User: The target is the ribonuclease VapC from Verrucomicrobiaceae: MNTLDSVLVDANVFIDLLRAGKDPAQTLLRRFDTTDLVTCGVVKSEVLRGVRSPVVRDKLAAFFNIMCFVDMPLSAWDETWQLAWRLDREGRVLPLTDLCIATCALRAEAAIVTNDRHFDHIPGLVVLPMD

The starting design is a 91-residue minibinder: QRRREEDEDDEDEEARRRRERRLFKRLRRAAFRVYLKVEQGNEDVDEDIEEILELLEQLAAVAPGEVDEILEFLRYVVNFFLFRSLLRRQQ

Structure prediction before any mutation:
């Protein structure tokens, strides 16, 4: 049960939708209110770096630019390495990019929308499947 | 006395942040309407653009460094309509 209004959509959700020939904006807005969508720099970067068409890239960049953006100031980077350090000691080594995305979701009090099971192990993070 | 003044400053700051969040939510809602209309080729965006510009003016007064992404979105919208106008003249 999701008790949070805001959602941060993982990069792999965007990539999978694009590979399936679907428009991410229309797909996500059928499920989520426009004002509930948040994003972050890692997601934007990972998604856009893989888009070959400048037309598709510019359209998708416009979508990212109108979502609520979660910054990573110095304190967010400190939270990220501290989270990594704790999880590593518990035997749960995650990619740094996933940890950055999780930090942003936690700071925004947002659920993460993803099918990646890595996020299930992050304390305090609410995970919603895309499918 | 000093403690009460600090508490009032905190409450004023929280009220300002709530107002900013409300303004940003309205701004993003209007921007998403324009985004979807652009995808559909719907040029009926004048009222939405006017709302965006009005909200940007209010937000620039209280949060001037936090509107850059919306300004880049508006640049995309302008370029999209300019390109479509050029295509119509060639047809």
């Amino acid at each position: 049960m999701n008790t949070l209004d805001s959602v941060l959509v993982d990069a792999n959700v965007f990539i999978d939708l694009l590979r399936a020939g679907k428009d991410p904006a229309q797909t996500l807005l059928r499920r989520f209110d426009t004002t509930d969508l948040v994003t972050c720099g890692v997601v934007k970067s990972e998604v856009l770096r893989g888009v070959r068409s400048p037309v598709v890239r510019d359209k998708l960049a416009a979508f990212f630019n109108i979502m609520c953006f979660v910054d990573m100031p110095l304190s967010a980077w400190d939270e990220t390495w501290q989270l990594a350090w704790r999880l590593d000691r518990e035997g749960r080594v995650l990619p740094l990019t996933d940890l950055c995305i999780a930090t942003c979701a936690l700071r925004a009090e947002a659920a993460i929308v993803t099918n990646d099971r890595h996020f299930d192990h992050i304390p305090g993070l609410v995970v919603l499947p895309m499918d | 006395q000093r403690r009460r003044e600090e508490d009032e400053d905190d409450e004023d700051e929280e009220a300002r942040r709530r107002r900013e969040r409300r303004l940003f939510k309205r701004l993003r809602r209007a921007a998403f309407r324009v985004y979807l209309k652009v995808e559909q080729g719907n040029e009926d965006v004048d009222e939405d653009i006017e709302e965006i510009l009005e909200l940007l003016e209010q937000l620039a007064a209280v949060a001037p460094g936090e509107v850059d992404e919306i300004l880049e979105f508006l640049r995309y919208v302008v370029n999209f309509f300019l390109f479509r106008s050029l295509l119509r003249r060639q047809q």

Where do they meet?

Model: The binder's first and third helices cover a largely helical site with a hydrophobic centre: target Leu29, Phe63, Ile66 and Met67. Around it lie polar target residues, including Asp23, Thr35, Asp36, Lys59 and Asn65. All structures and changes in binding described here are computed, and none is confirmed by measurement.

User: What do the binder substitutions R28V and E69Q do in the first trial?

Model: They are predicted to be very harmful. Binder Arg28 lies along target Ile66, Met67 and Cys68, while binder Glu69 meets target Asn65. Valine may lack the necessary reach, but the variant cannot be placed reliably, so its contacts are unknown. The starting design remains the incumbent, the best so far.

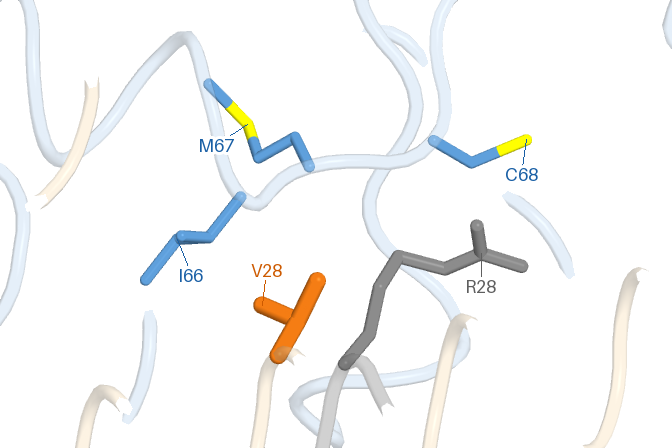
R28V is overlaid on the earlier pose near target Ile66, Met67 and Cys68, with the old side chain gray, the new one orange and the target blue. Dashes in these pictures mark polar contacts in a single prediction; the text counts only contacts that most of the models share.

User: What about Y35E with E39D?

Model: The modelled interface deteriorates sharply, leaving no dependable pose. Binder Tyr35 touches target Ala25, Lys59, Ala62, Phe63 and Ile66 and hydrogen-bonds to the Lys59 backbone. Binder Glu39 forms a salt bridge with that lysine and a hydrogen bond with target Gln26. Burying a charge at 35 is probably costly, and the shorter aspartate may miss its partners.

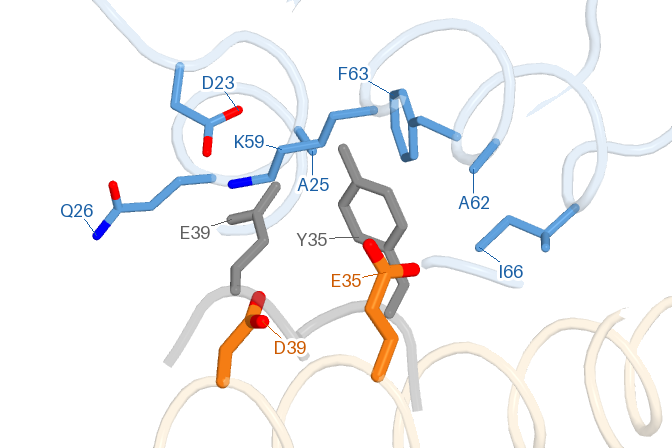
Y35E and E39D are shown with target Asp23, Gln26, Lys59 and Phe63.

User: And Y35L with E72Y?

Model: The predicted effect is strongly negative, and the binder's placement becomes uncertain. Leucine keeps position 35 hydrophobic but lacks the ring and hydroxyl. Binder Glu72 only grazes target Asn65, so losing Tyr35 is the likelier cause, though it is not isolated.

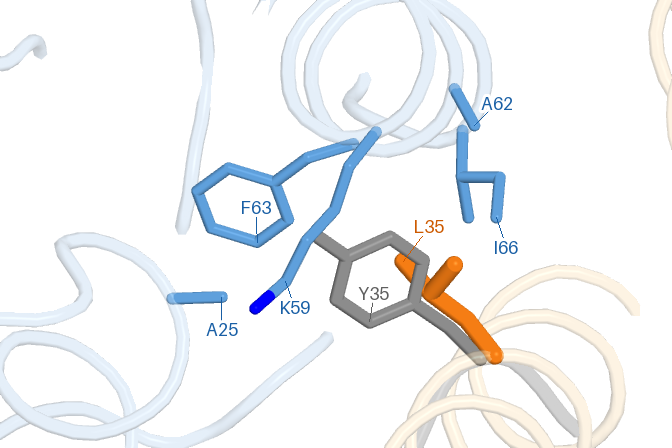
Y35L is shown among target Ala25, Lys59, Ala62, Phe63 and Ile66.

User: How do F32V and Y76V fare?

Model: They are predicted to destabilize the complex severely. Binder Phe32 sits among target Leu29, Thr34, Phe63, Ile66 and Met67, and binder Tyr76 covers target Asp58, Lys59 and Ala62. No reliable pose emerges, perhaps because two small valines leave gaps.

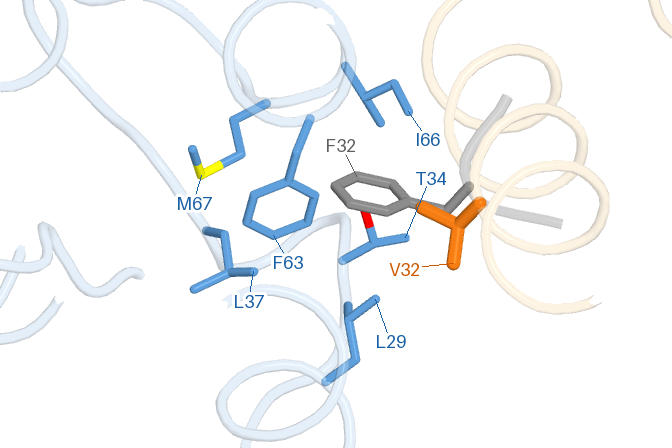
F32V is shown with target Leu29, Phe63, Ile66 and Met67.

User: What happens with R28I and Y76H?

Model: This pair is predicted to do great harm, with no settled placement. Branched isoleucine may not follow arginine's path along target Ile66 to Cys68, and histidine offers less surface than tyrosine.

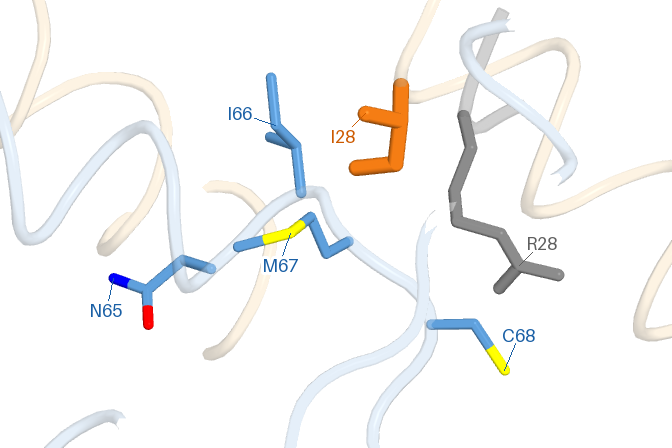
R28I is superimposed on the earlier pose beside target Asn65, Ile66, Met67 and Cys68.

User: And F32Y with Y35S?

Model: The modelled interface deteriorates badly, and new contacts cannot be assigned. Tyrosine at binder 32 would bring a hydroxyl into the hydrophobic centre, while serine at 35 removes a ring that rests against target Phe63 and Ile66. Either could be responsible.

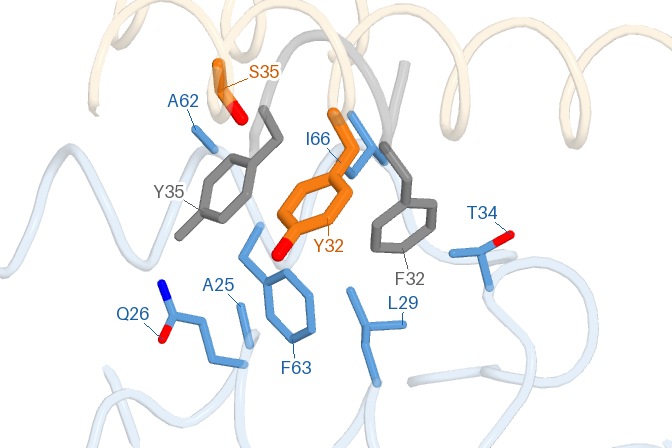
F32Y and Y35S are laid onto the earlier pose near target Ala25, Leu29, Phe63 and Ile66.

User: What if F32Y comes with A31F?

Model: The predicted effect is again strongly negative, without a trustworthy pose. Binder Ala31 sits against target Ile66, where phenylalanine may not fit. The recurrence of F32Y casts suspicion on its hydroxyl, but neither trial tests it alone.

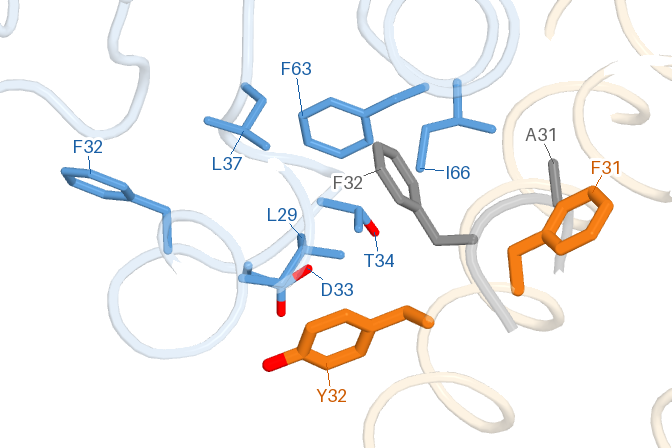
F32Y and A31F are shown with target Leu29, Leu37, Phe63 and Ile66.

User: What do R28S and F73L do?

Model: They are predicted to destabilize the complex greatly, and its geometry is unresolved. Serine probably forfeits the contacts of the long binder Arg28, and leucine may cover target Ala62 and Ile66 less well than binder Phe73 does.

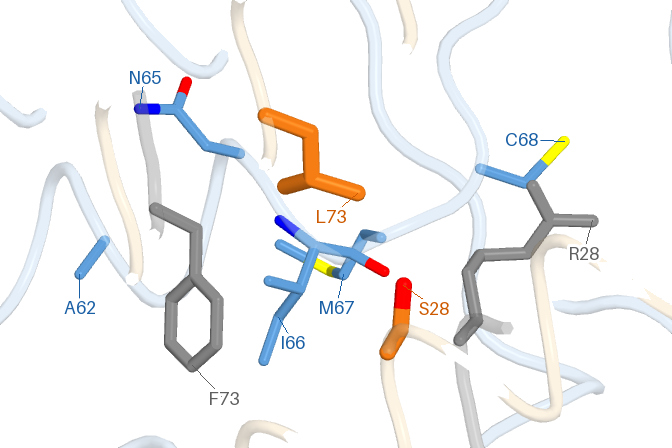
R28S and F73L are overlaid on the earlier pose by target Ala62, Ile66, Met67 and Cys68.

User: How about R29K with F83L?

Model: The pair is predicted to be helpful, and both substitutions enter the incumbent. Binder Arg29 rests on target Thr35, whereas the lysine only brushes target Asp33. Neither side chain at binder 83 touches the target consistently here. These contacts do not explain the gain.

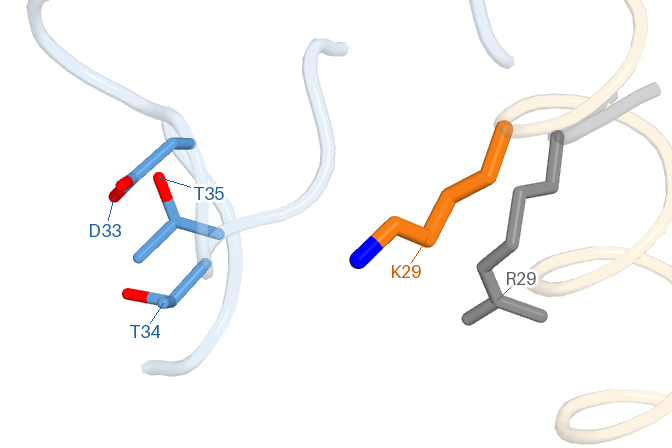
R29K is shown beside target Asp33, Thr34 and Thr35.

User: On that incumbent, what do K25F and E39N do?

Model: The modelled interface deteriorates steeply, with no credible placement. Binder Lys25 lies against target Asp36, and binder Glu39 pairs with target Lys59. Removing both complementary charges may be the cause.

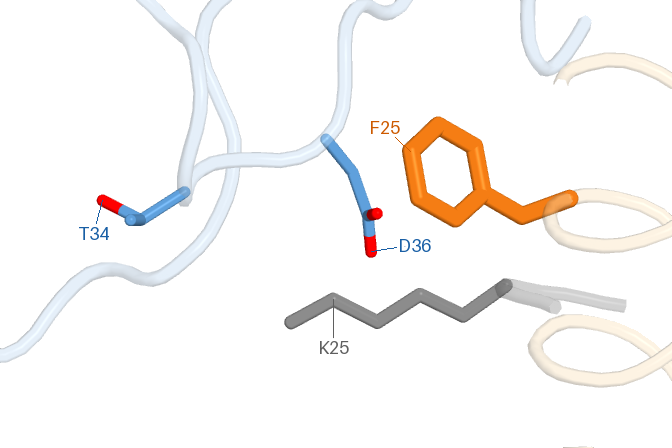
K25F is laid onto the earlier pose near target Thr34 and Asp36.

User: And F24W with R84F?

Model: The modelled interface improves, and both are carried forward. Binder position 24 makes no lasting contact before or after. Binder Phe84, unlike the arginine, leans on target Lys59, plausibly because a ring suits the lysine's hydrocarbon stem better than another positive charge does.

Elsewhere, binder Arg28 gains a salt bridge with target Asp36, and binder Tyr76 and Phe80 reach target Asn65 and Ile66, respectively. Binder Tyr35 and Glu39 stop pressing against target Lys59, and the Glu39 salt bridge goes. Neither substitution can be credited alone.

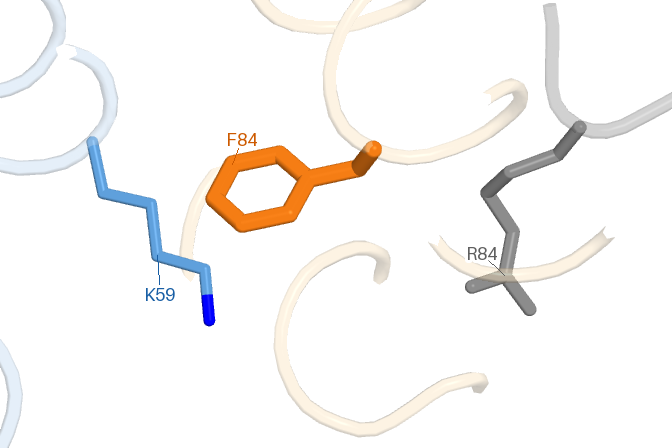
R84F is shown at target Lys59, with the old binder laid onto the new pose.

User: What about Y35Q and L83H?

Model: They are predicted to be highly harmful, leaving the pose undetermined. Glutamine can hydrogen-bond but probably cannot replace the broad ring of binder Tyr35. Binder Leu83 now contacts target Asp58 and Lys59, so a more polar histidine there may also cost something.

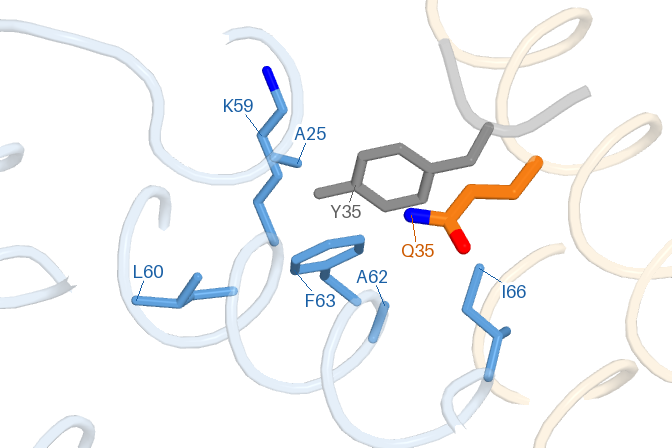
Y35Q is shown with target Ala25, Lys59, Ala62, Phe63 and Ile66.

User: How do R28L and A31L turn out?

Model: The predicted effect is large and negative, with no clear docking position. Leucine cannot keep the salt bridge from binder Arg28 to target Asp36, and a larger residue at binder 31 may crowd target Ile66.

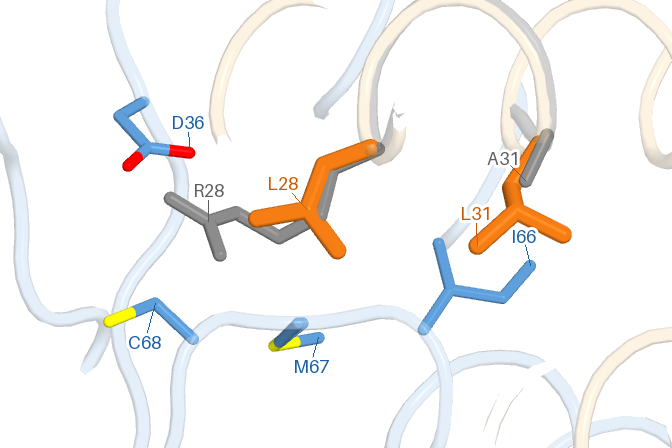
R28L and A31L are superimposed on the earlier pose near target Asp36, Ile66, Met67 and Cys68.

User: And F32M with Y76N?

Model: They are predicted to stabilize the complex, and both join the incumbent. Binder Met32 keeps the ring's contacts with target Leu29, Leu37, Phe63, Ile66 and Met67. Being long, flexible and nonpolar, it may fit where short valine and hydroxyl-bearing tyrosine would not. Binder Asn76 still touches target Asn65 and adds a hydrogen bond to its backbone.

Binder Lys25 also gains a hydrogen bond to the target Thr34 backbone and binder Lys29 meets target Thr35, while binder Arg28 leaves target Ile66. The two substitutions' contributions cannot be separated.

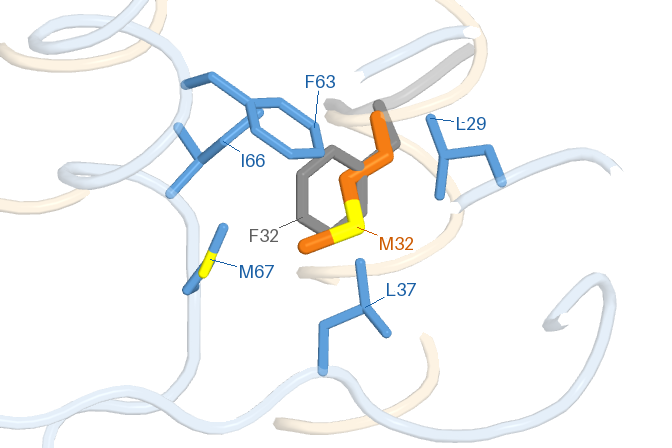
F32M is shown among target Leu29, Leu37, Phe63, Ile66 and Met67.

User: What do E39I and L83Y do?

Model: They are predicted to be harmful, so the incumbent stays. Binder Ile39 removes a negative charge near target Asp23 and touches target Lys59. Binder Tyr83 hydrogen-bonds to target Asp58 but gives up leucine's contact with Lys59. Although binder Ala31, Tyr35 and Phe80 gain contacts, binder Leu87 loses target Val55 and Lys59, and binder Lys29 loses target Thr35. Those losses may outweigh the gains.

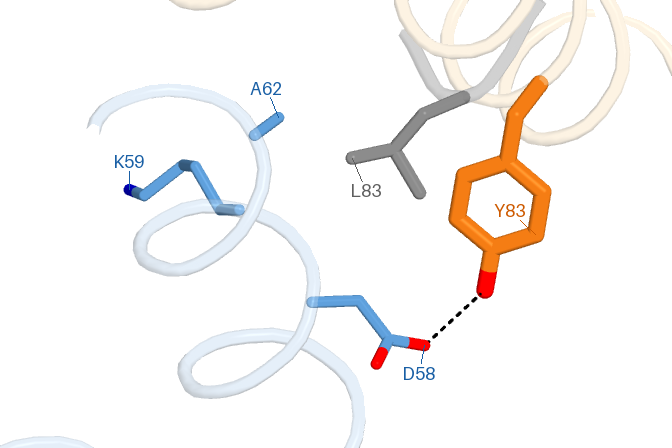
L83Y is shown with target Asp58, Lys59 and Ala62.

User: And K25F with Q40N?

Model: The pair is predicted to be harmless but no better, and is not kept. Binder Phe25 lies against target Thr34, Thr35 and Asp36, perhaps offsetting the lysine's lost hydrogen bonds to the target Asp5 and Thr34 backbones. Binder Lys29 loses its bond to target Asp33 and its packing against Thr35, while binder position 40 skims target Gln26 either way. This hints that E39N drives the earlier loss involving K25F, although the incumbent differs.

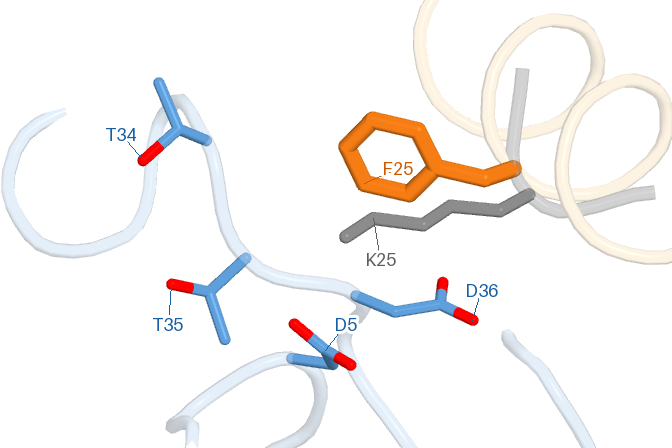
K25F is shown beside target Asp5, Thr34, Thr35 and Asp36.

User: Which design is best overall, and what does this target want?

Model: The best carries F24W, R29K, F32M, Y76N, F83L and R84F, and is predicted to be far better than the start, with a confidently modelled interface: QRRREEDEDDEDEEARRRRERRLWKRLRKAAMRVYLKVEQGNEDVDEDIEEILELLEQLAAVAPGEVDEILEFLRNVVNFFLLFSLLRRQQ

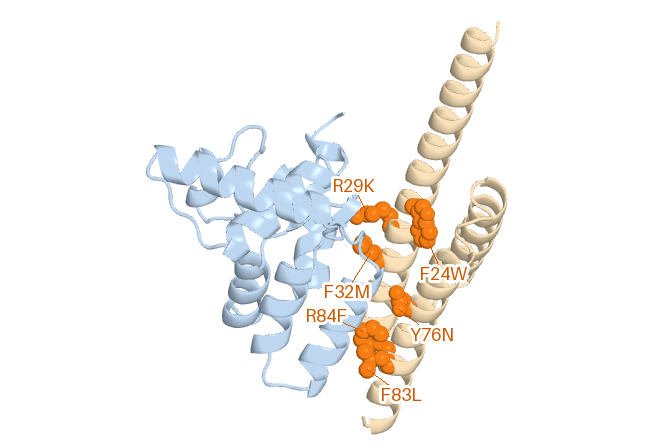
The final complex shows the target in pale blue and the binder in pale orange, with side chains that differ from the start as orange spheres.

The predictions favor covering the target's hydrophobic centre with a sizeable nonpolar residue at binder 32 and a tyrosine at 35 that also bonds to the target Lys59 backbone. Binder Leu36, Phe73 and Phe80 complete that cover, and binder Leu83, Phe84 and Leu87 surround target Lys59.

At the rim they favor polar partners: binder Arg28 for target Asp36, binder lysines 25 and 29 for the backbone around target Thr34, and binder Asn76 for the target Asn65 backbone. In the binder, they disfavor replacing Tyr35, shortening Arg28, enlarging Ala31, or putting valine or tyrosine at 32. Because every trial pairs two substitutions, each single-position preference remains an inference.